Engineer: What surface does this nanobody cover on its target, a YlbF family regulator from Tissierellia?

The target sequence is: MNIYNSILTFSNDFKNCDEVKEFKKLKKKIDENPENKKIIDDFHKKLYDYQIAKQNGEDVAEKEKQLNELNSILMSNSEISEFMAAEVRISTIMNDIVKMLEETIAE

The starting binder is: QLQLVESGGGLVQAGGSMRLSCAASGSIIDFIGGWHRQAPGKQRELVAAISFVVTVYDDSVKGRFTISRDNTKNTVYLQMNSLKVEDTAVYYCARQPRPGDYRAYWGQGTQVTVSS

In silico complex, binder last:
């Protein structure tokens, strides 16, 4: 079995799935709106910094506070919330893939 | 190491309601994930997911199921209303992998059985 041919086939299917198409459409709208792009970029940076600090065993109380404070901003903007929902849908696909692979290896 | 434990499953009559809980062993502030289900002989499918305040639902449960979270209790919930026999499945709580921790985190599953 040639795993790399299967990887290429999956990549083409993933590129064409509804979740990726919707994500690309909504990302284009975000990229065309500088204010919303700045909000999303700031959120992604704060989330990344939190996750790295937590992984490193650092005190994350201030970073948690900052993430909680973003809730009202993220809730109040439908373009941002639609984009985040598209991100979640892709994340669930990725989680399913990881689970199937882990189950196969652990059998 | 994050652990997820589901509870709240069982037997319920069609048209009834049930609430599932997913208790995490640590902070869920950055939780992205939710509930999947697998009926006998079927593929596992997404039911509902949550990221901060954003929720997404499979079309088959939209309007009937509600996902929510309580960060002070490190718990994610699935409220299931107007249950149908087709909702019968093992329900799994799952969390998305993240940078530096690429492992999939899944609970053991809880059986939900809807009788006609």
């Amino acid at each position: 079995m040639n795993i790399y041919n299967s990887i290429l086939t999956f990549s083409n299917d993933f590129k064409n799935c509804d979740e990726v198409k919707e994500f690309k459409k909504l990302k284009k709208k975000i990229d065309e709106n500088p204010e919303n792009k700045k909000i999303i970029d700031d959120f992604h940076k704060k989330l990344y910094d939190y996750q790295i600090a937590k992984q490193n065993g650092e005190d994350v109380a201030e970073k948690e506070k900052q993430l909680n404070e973003l809730n009202s901003i993220l809730m109040s903007n439908s373009e941002i919330s639609e984009f985040m929902a598209a991100e979640v849908r892709i994340s669930t696909i990725m989680n399913d893939i990881v689970k199937m692979l882990e189950e196969t290896i652990a059998e | 190491q994050l652990q997820l434990v589901e509870s709240g499953g069982g037997l319920v009559q069609a048209g009834g309601s049930m609430r599932l809980s997913c208790a995490a062993s640590g902070s869920i502030i950055d939780f992205i994930g939710g509930w999947h289900r697998q009926a006998p002989g079927k593929q596992r499918e997404l039911v509902a997911a949550i990221s901060f305040v954003v929720t997404v639902y499979d079309d088959s449960v939209k309007g009937r199921f509600t996902i929510s979270r309580d960060n002070t209790k490190n718990t994610v919930y699935l409220q299931m209303n107007s249950l149908k026999v087709e909702d019968t499945a093992v329900y799994y709580c799952a969390r998305q992998p993240r940078p530096g921790d690429y492992r999939a985190y899944w609970g053991q599953g809880t059986q939900v059985t809807v009788s006609s």

Analyst: It covers a helical surface, with hydrophobic target residues such as F43, L47, M84 and V88 alongside polar ones such as Q51, S91 and N95. Numbering runs sequentially along each chain, without an antibody scheme. All structures and outcomes here are model predictions, so experiments might show something different.

Engineer: Each round builds on the best design so far, the reference. What does S51L+V56I do to the starting binder?

Analyst: Computed binding goes down sharply. In the binder's CDR2, S51 only grazes target M84 and V88, while V56 rests against target A85, V88 and R89. The variant has no reliable pose. Larger side chains may crowd this helix, but the two effects cannot be separated here.

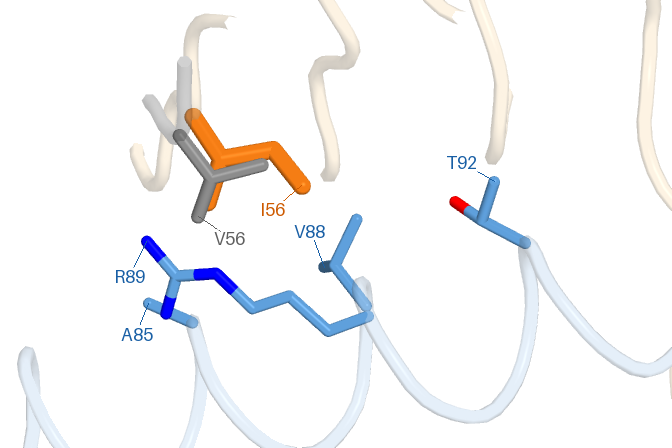
V56I is shown by target A85, V88, R89 and T92, with the old side chain gray, the new one orange and target residues blue. Each close-up shows one of several predicted models, with close polar atoms joined by dashes; only those that persist from model to model count as bonds in the text.

Engineer: What about I32A+V56I?

Analyst: It scores below the reference. Binder I32, in CDR1, lightly touches target V88 and S91, and alanine would offer less surface there. The variant cannot be placed with confidence, and with V56I present again, neither change can be singled out.

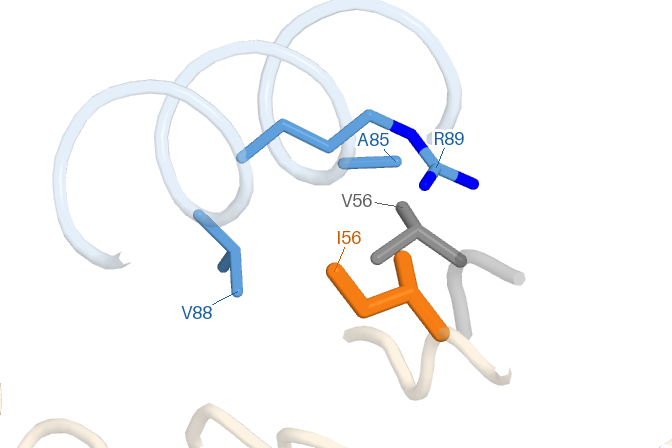
V56I appears beside target A85, V88 and R89.

Engineer: And G100L, in CDR3?

Analyst: Computed binding stays about level, so the reference stands. Glycine skims target Q55, and leucine finds no lasting partner. Contacts elsewhere come and go, with no evident net benefit.

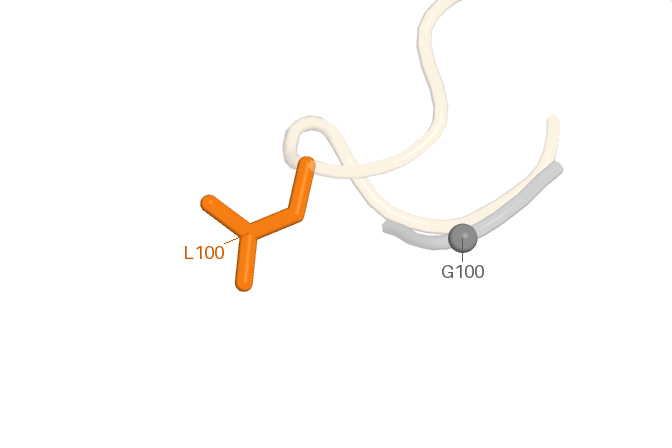
G100L is shown with the old binder laid onto the new pose and no target residue close enough to draw.

Engineer: How does R98F+G100R fare?

Analyst: It outperforms the reference in silico, and both changes carry forward. Binder R98 lies against target Q51, whereas F98 hydrogen-bonds to it through the backbone and leans on target L47. Binder R100 has no stable contact, while binder D30 gains a salt bridge to target K54. Pairing a ring with leucine may help, but this round isolates neither change.

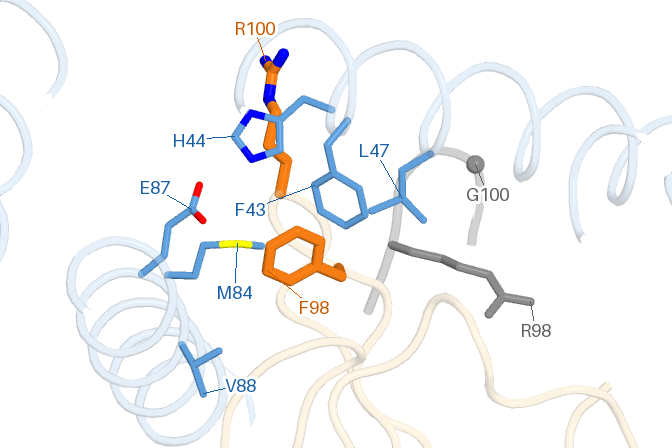
R98F+G100R is shown near target F43, H44 and L47, with the old binder laid onto the new pose.

Engineer: What happens with V54L?

Analyst: It scores far below the new reference. Binder V54, in CDR2, nestles against target S81, M84 and A85, and leucine leaves no dependable pose. Both side chains are hydrophobic, so size or shape is the likely problem.

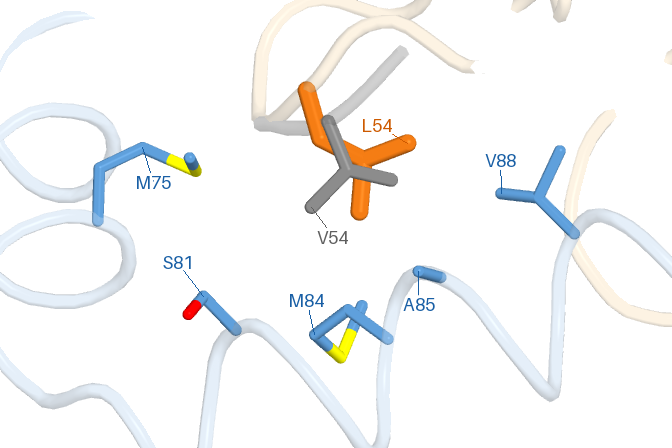
V54L is drawn with target M75, S81, M84, A85 and V88.

Engineer: And A49Q+V54Y?

Analyst: Computed binding drops steeply. Binder A49 has only glancing contact with target V88 and T92, and the variant's placement is uncertain. Tyrosine may overfill the space around binder V54, although the longer glutamine could also interfere.

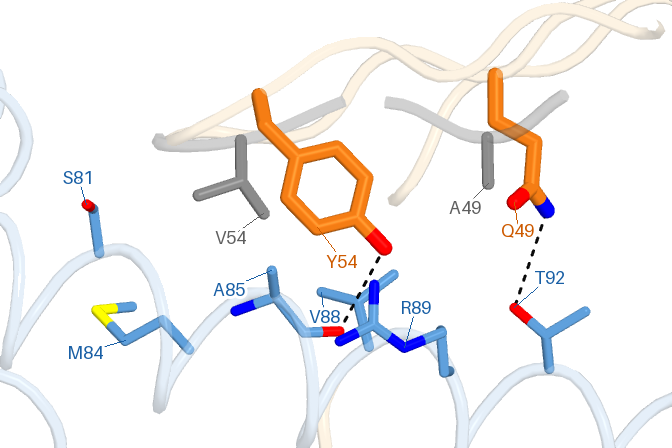
A49Q+V54Y appears along target S81, M84, A85, V88 and T92.

Engineer: What does R103I do in CDR3?

Analyst: It scores about even with the reference and is not kept. Arginine forms a salt bridge with target E102, while isoleucine merely brushes target N95, V98 and E102. Binder H36 also loses its hydrogen bond to target D96. Both polar links therefore seem dispensable in this setting.

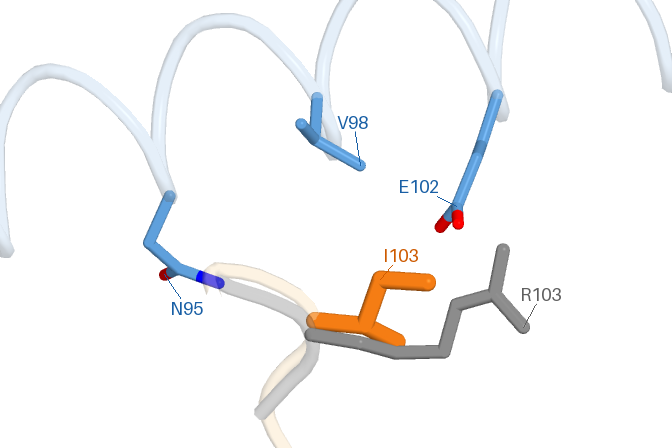
R103I is shown beside target N95, V98 and E102.

Engineer: How about I32Y?

Analyst: Computed binding goes up strongly, and this becomes the reference. Isoleucine sits against target V88. Tyrosine keeps that contact and adds packing and a hydrogen bond with target S91. A ring bearing a hydroxyl plausibly suits this mix of nonpolar and polar surface. Framework packing against target T92 and K99 also appears, though binder D30 loses its salt bridge.

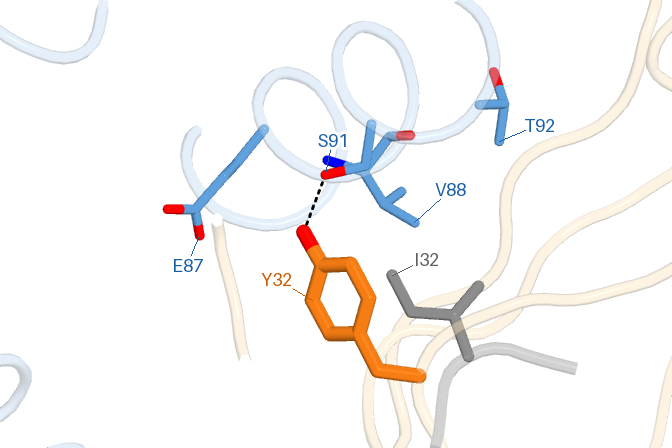
I32Y is drawn with target E87, V88, S91 and T92.

Engineer: And D30L, in the same loop?

Analyst: It underperforms badly in silico. Aspartate lies against target Y50 and hydrogen-bonds to target Q51. The leucine side chain cannot make that bond and hardly reaches Q51. Binder Y32 also loses its bond to target S91, suggesting that the disturbance spreads along CDR1.

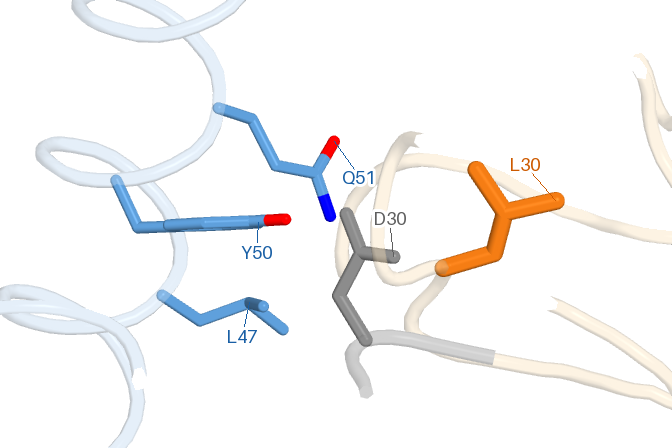
D30L appears near target L47, Y50 and Q51.

Engineer: What does S51L do alone?

Analyst: It scores well below the reference, a large loss. Serine now rests on target V88, and leucine reaches target M84 too. However, the binder framework loses H36's contacts with target T92 and D96, and R44's salt bridge with target E103. The extra bulk may lever the framework away, so more local packing can carry a distant cost.

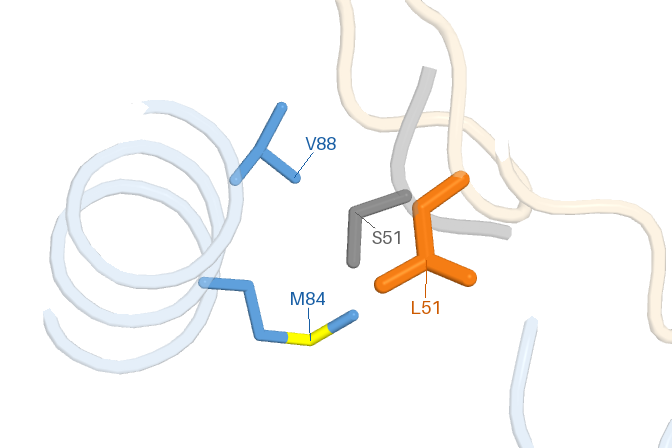
S51L is shown with target M84 and V88.

Engineer: What about D30T+Q96L?

Analyst: Computed binding falls a long way. In the reference, binder D30 hydrogen-bonds to target Q51, and binder Q96, in CDR3, to target S91 and N95. Leucine has no polar side-chain group, and threonine has less reach than aspartate. Lost bonds are a plausible cause, but there is no trustworthy pose to confirm it.

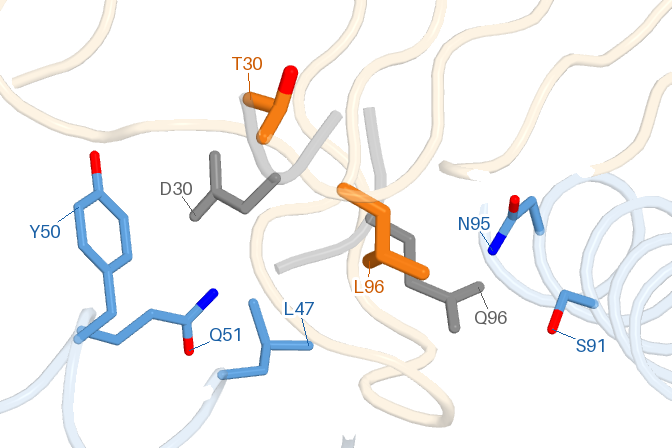
D30T+Q96L is laid onto the earlier design's pose, near target Y50, Q51, S91 and N95.

Engineer: How does P99W fare?

Analyst: It underperforms the reference in silico. This CDR3 proline contacts target L47. Tryptophan keeps that, adds target H44 and makes a backbone hydrogen bond to target Q51. Meanwhile, binder P97 and S27 lose their bonds to target Q51 and Y50 respectively, which may outweigh the added packing.

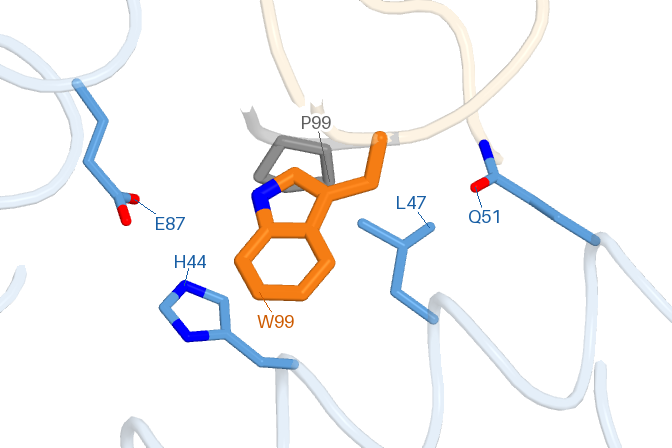
P99W is drawn beside target H44, L47 and Q51.

Engineer: And I29N?

Analyst: Computed binding goes down. This CDR1 isoleucine spans target Y50, E64 and N68. Asparagine hydrogen-bonds to target Y50 and, through its backbone, Q51, but gives up E64 and N68. Binder D30 also loses its hold on target Y50 and Q51, so the new bonds seem to come at a neighbor's expense.

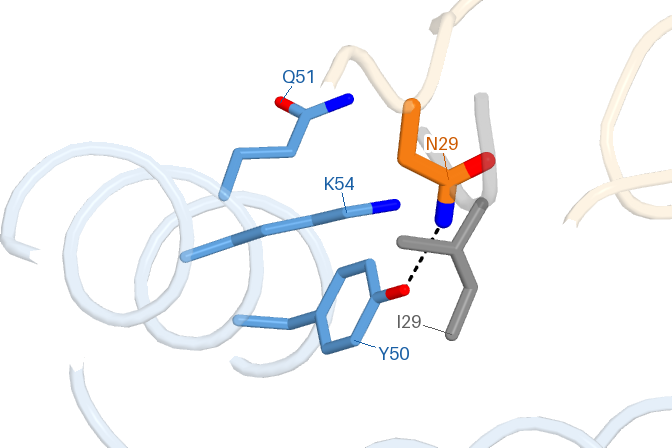
I29N appears by target Y50, Q51 and K54, with the old binder laid onto the new pose.

Engineer: What does V54L do now that the binder carries Y32?

Analyst: It again scores far below the reference. Valine still fits against target S81, M84 and A85, and leucine again yields no convincing pose. The apparent limit on size or shape holds in both backgrounds.

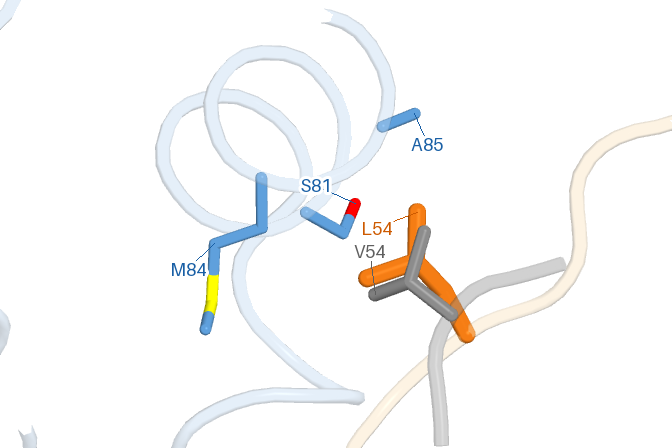
V54L is shown against target S81, M84 and A85.

Engineer: What about F52P, in CDR2?

Analyst: It scores above the reference and replaces it. Phenylalanine contacts target F43 and L47, while proline keeps only F43. Binder Y32 shifts onto target L47, leaving V88 and S91. Proline may stiffen the loop or free room for the tyrosine, whose bond to target S91 is apparently unnecessary in this arrangement.

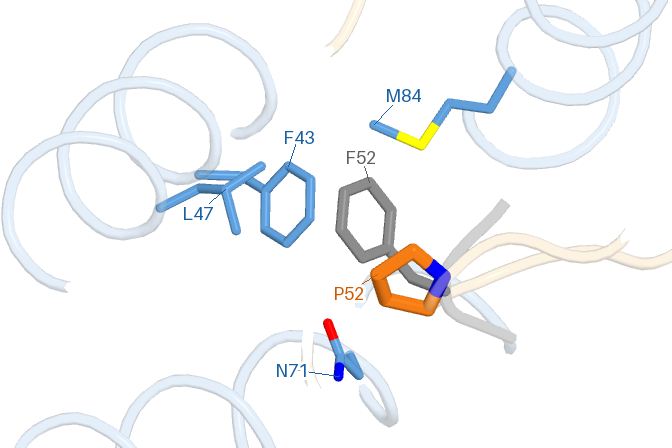
F52P is drawn with target F43, L47, N71 and M84.

Engineer: And F98R, which restores the starting residue?

Analyst: Computed binding is essentially unchanged, and F98 stays. The ring lies across target L47, Y48 and Q51, whereas arginine scarcely meets Q51. The contacts do not explain why losing that packing costs so little, and the tie cautions against crediting the earlier paired gain to phenylalanine alone.

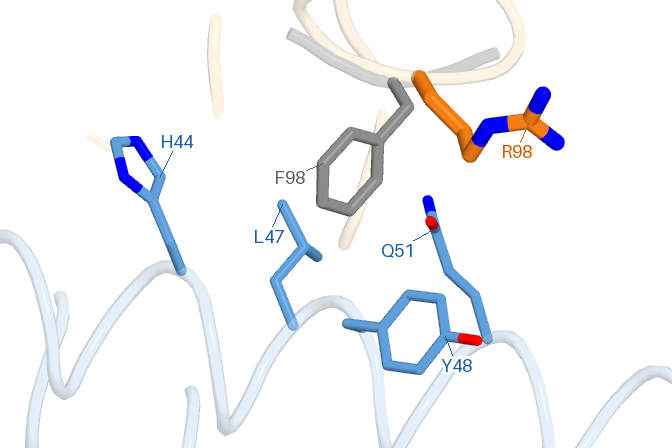
F98R appears near target H44, L47, Y48 and Q51.

Engineer: What happens with V53F?

Analyst: It underperforms by a wide margin in silico. This CDR2 valine meets target L74, M75 and M84. Phenylalanine adds target F43 and N71, but binder F98 leaves target L47, and binder R95 comes near target K54, another positive charge. Accommodating the ring may shift the binder unfavorably.

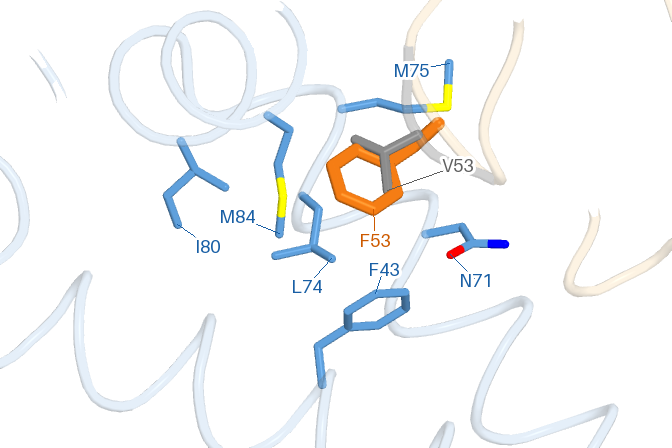
V53F is shown among target F43, N71, L74, M75 and M84.

Engineer: How about S27W+V54P?

Analyst: Computed binding goes down heavily. Binder S27, in CDR1, only skirts target Y50, K54 and E64, while tryptophan settles against K54. At binder position 54, proline keeps target M84 and A85 but loses S81. Binder D30 also lets go of target Y50 and Q51. Either change could be responsible.

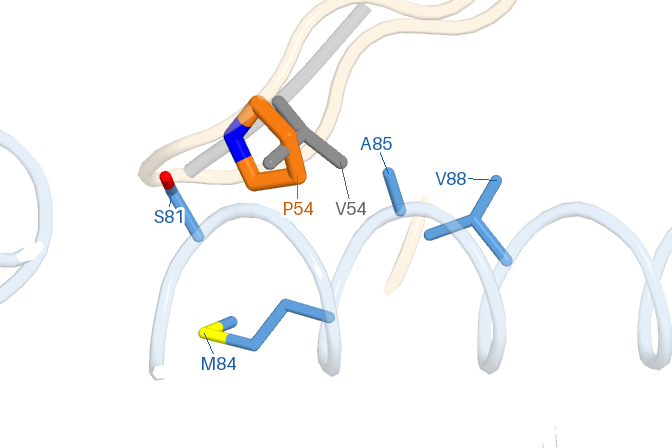
V54P is drawn beside target S81, M84, A85 and V88.

Engineer: Which design comes out best overall?

Analyst: The one carrying I32Y+F52P+R98F+G100R, which scores far above the start and has a confidently predicted interface.

Its sequence is: QLQLVESGGGLVQAGGSMRLSCAASGSIIDFYGGWHRQAPGKQRELVAAISPVVTVYDDSVKGRFTISRDNTKNTVYLQMNSLKVEDTAVYYCARQPFPRDYRAYWGQGTQVTVSS

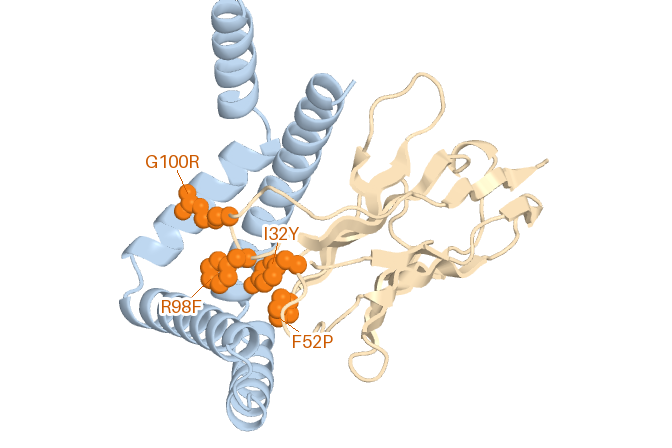
The whole final complex is shown with the target pale blue, the binder pale orange and side chains that differ from the start as orange spheres.

Engineer: So what does this target want from a binder?

Analyst: The predictions favor a compact CDR2: binder P52 on target F43, and binder V53, V54 and V56 along the target surface from L74 to R89, with a small serine at binder position 51. In CDR1, they favor hydrophobic I29 against target Y50, D30 as a hydrogen-bond partner for target Q51, and tyrosine at binder position 32, which ends up on target L47.

Binder F98 and P99 also cover target L47, though arginine does about as well at 98, and binder positions 100 and 103 show some tolerance. Binder Q96 and the framework's H36, R44 and W106 engage the polar target stretch from N95 to E103.

The predictions disfavor added bulk at binder positions 51, 53 and 54, tryptophan at 99, and exchanging the hydrophobic character of 29 or the polar character of 30. Extra contacts at one position are a poor guide when they displace contacts elsewhere.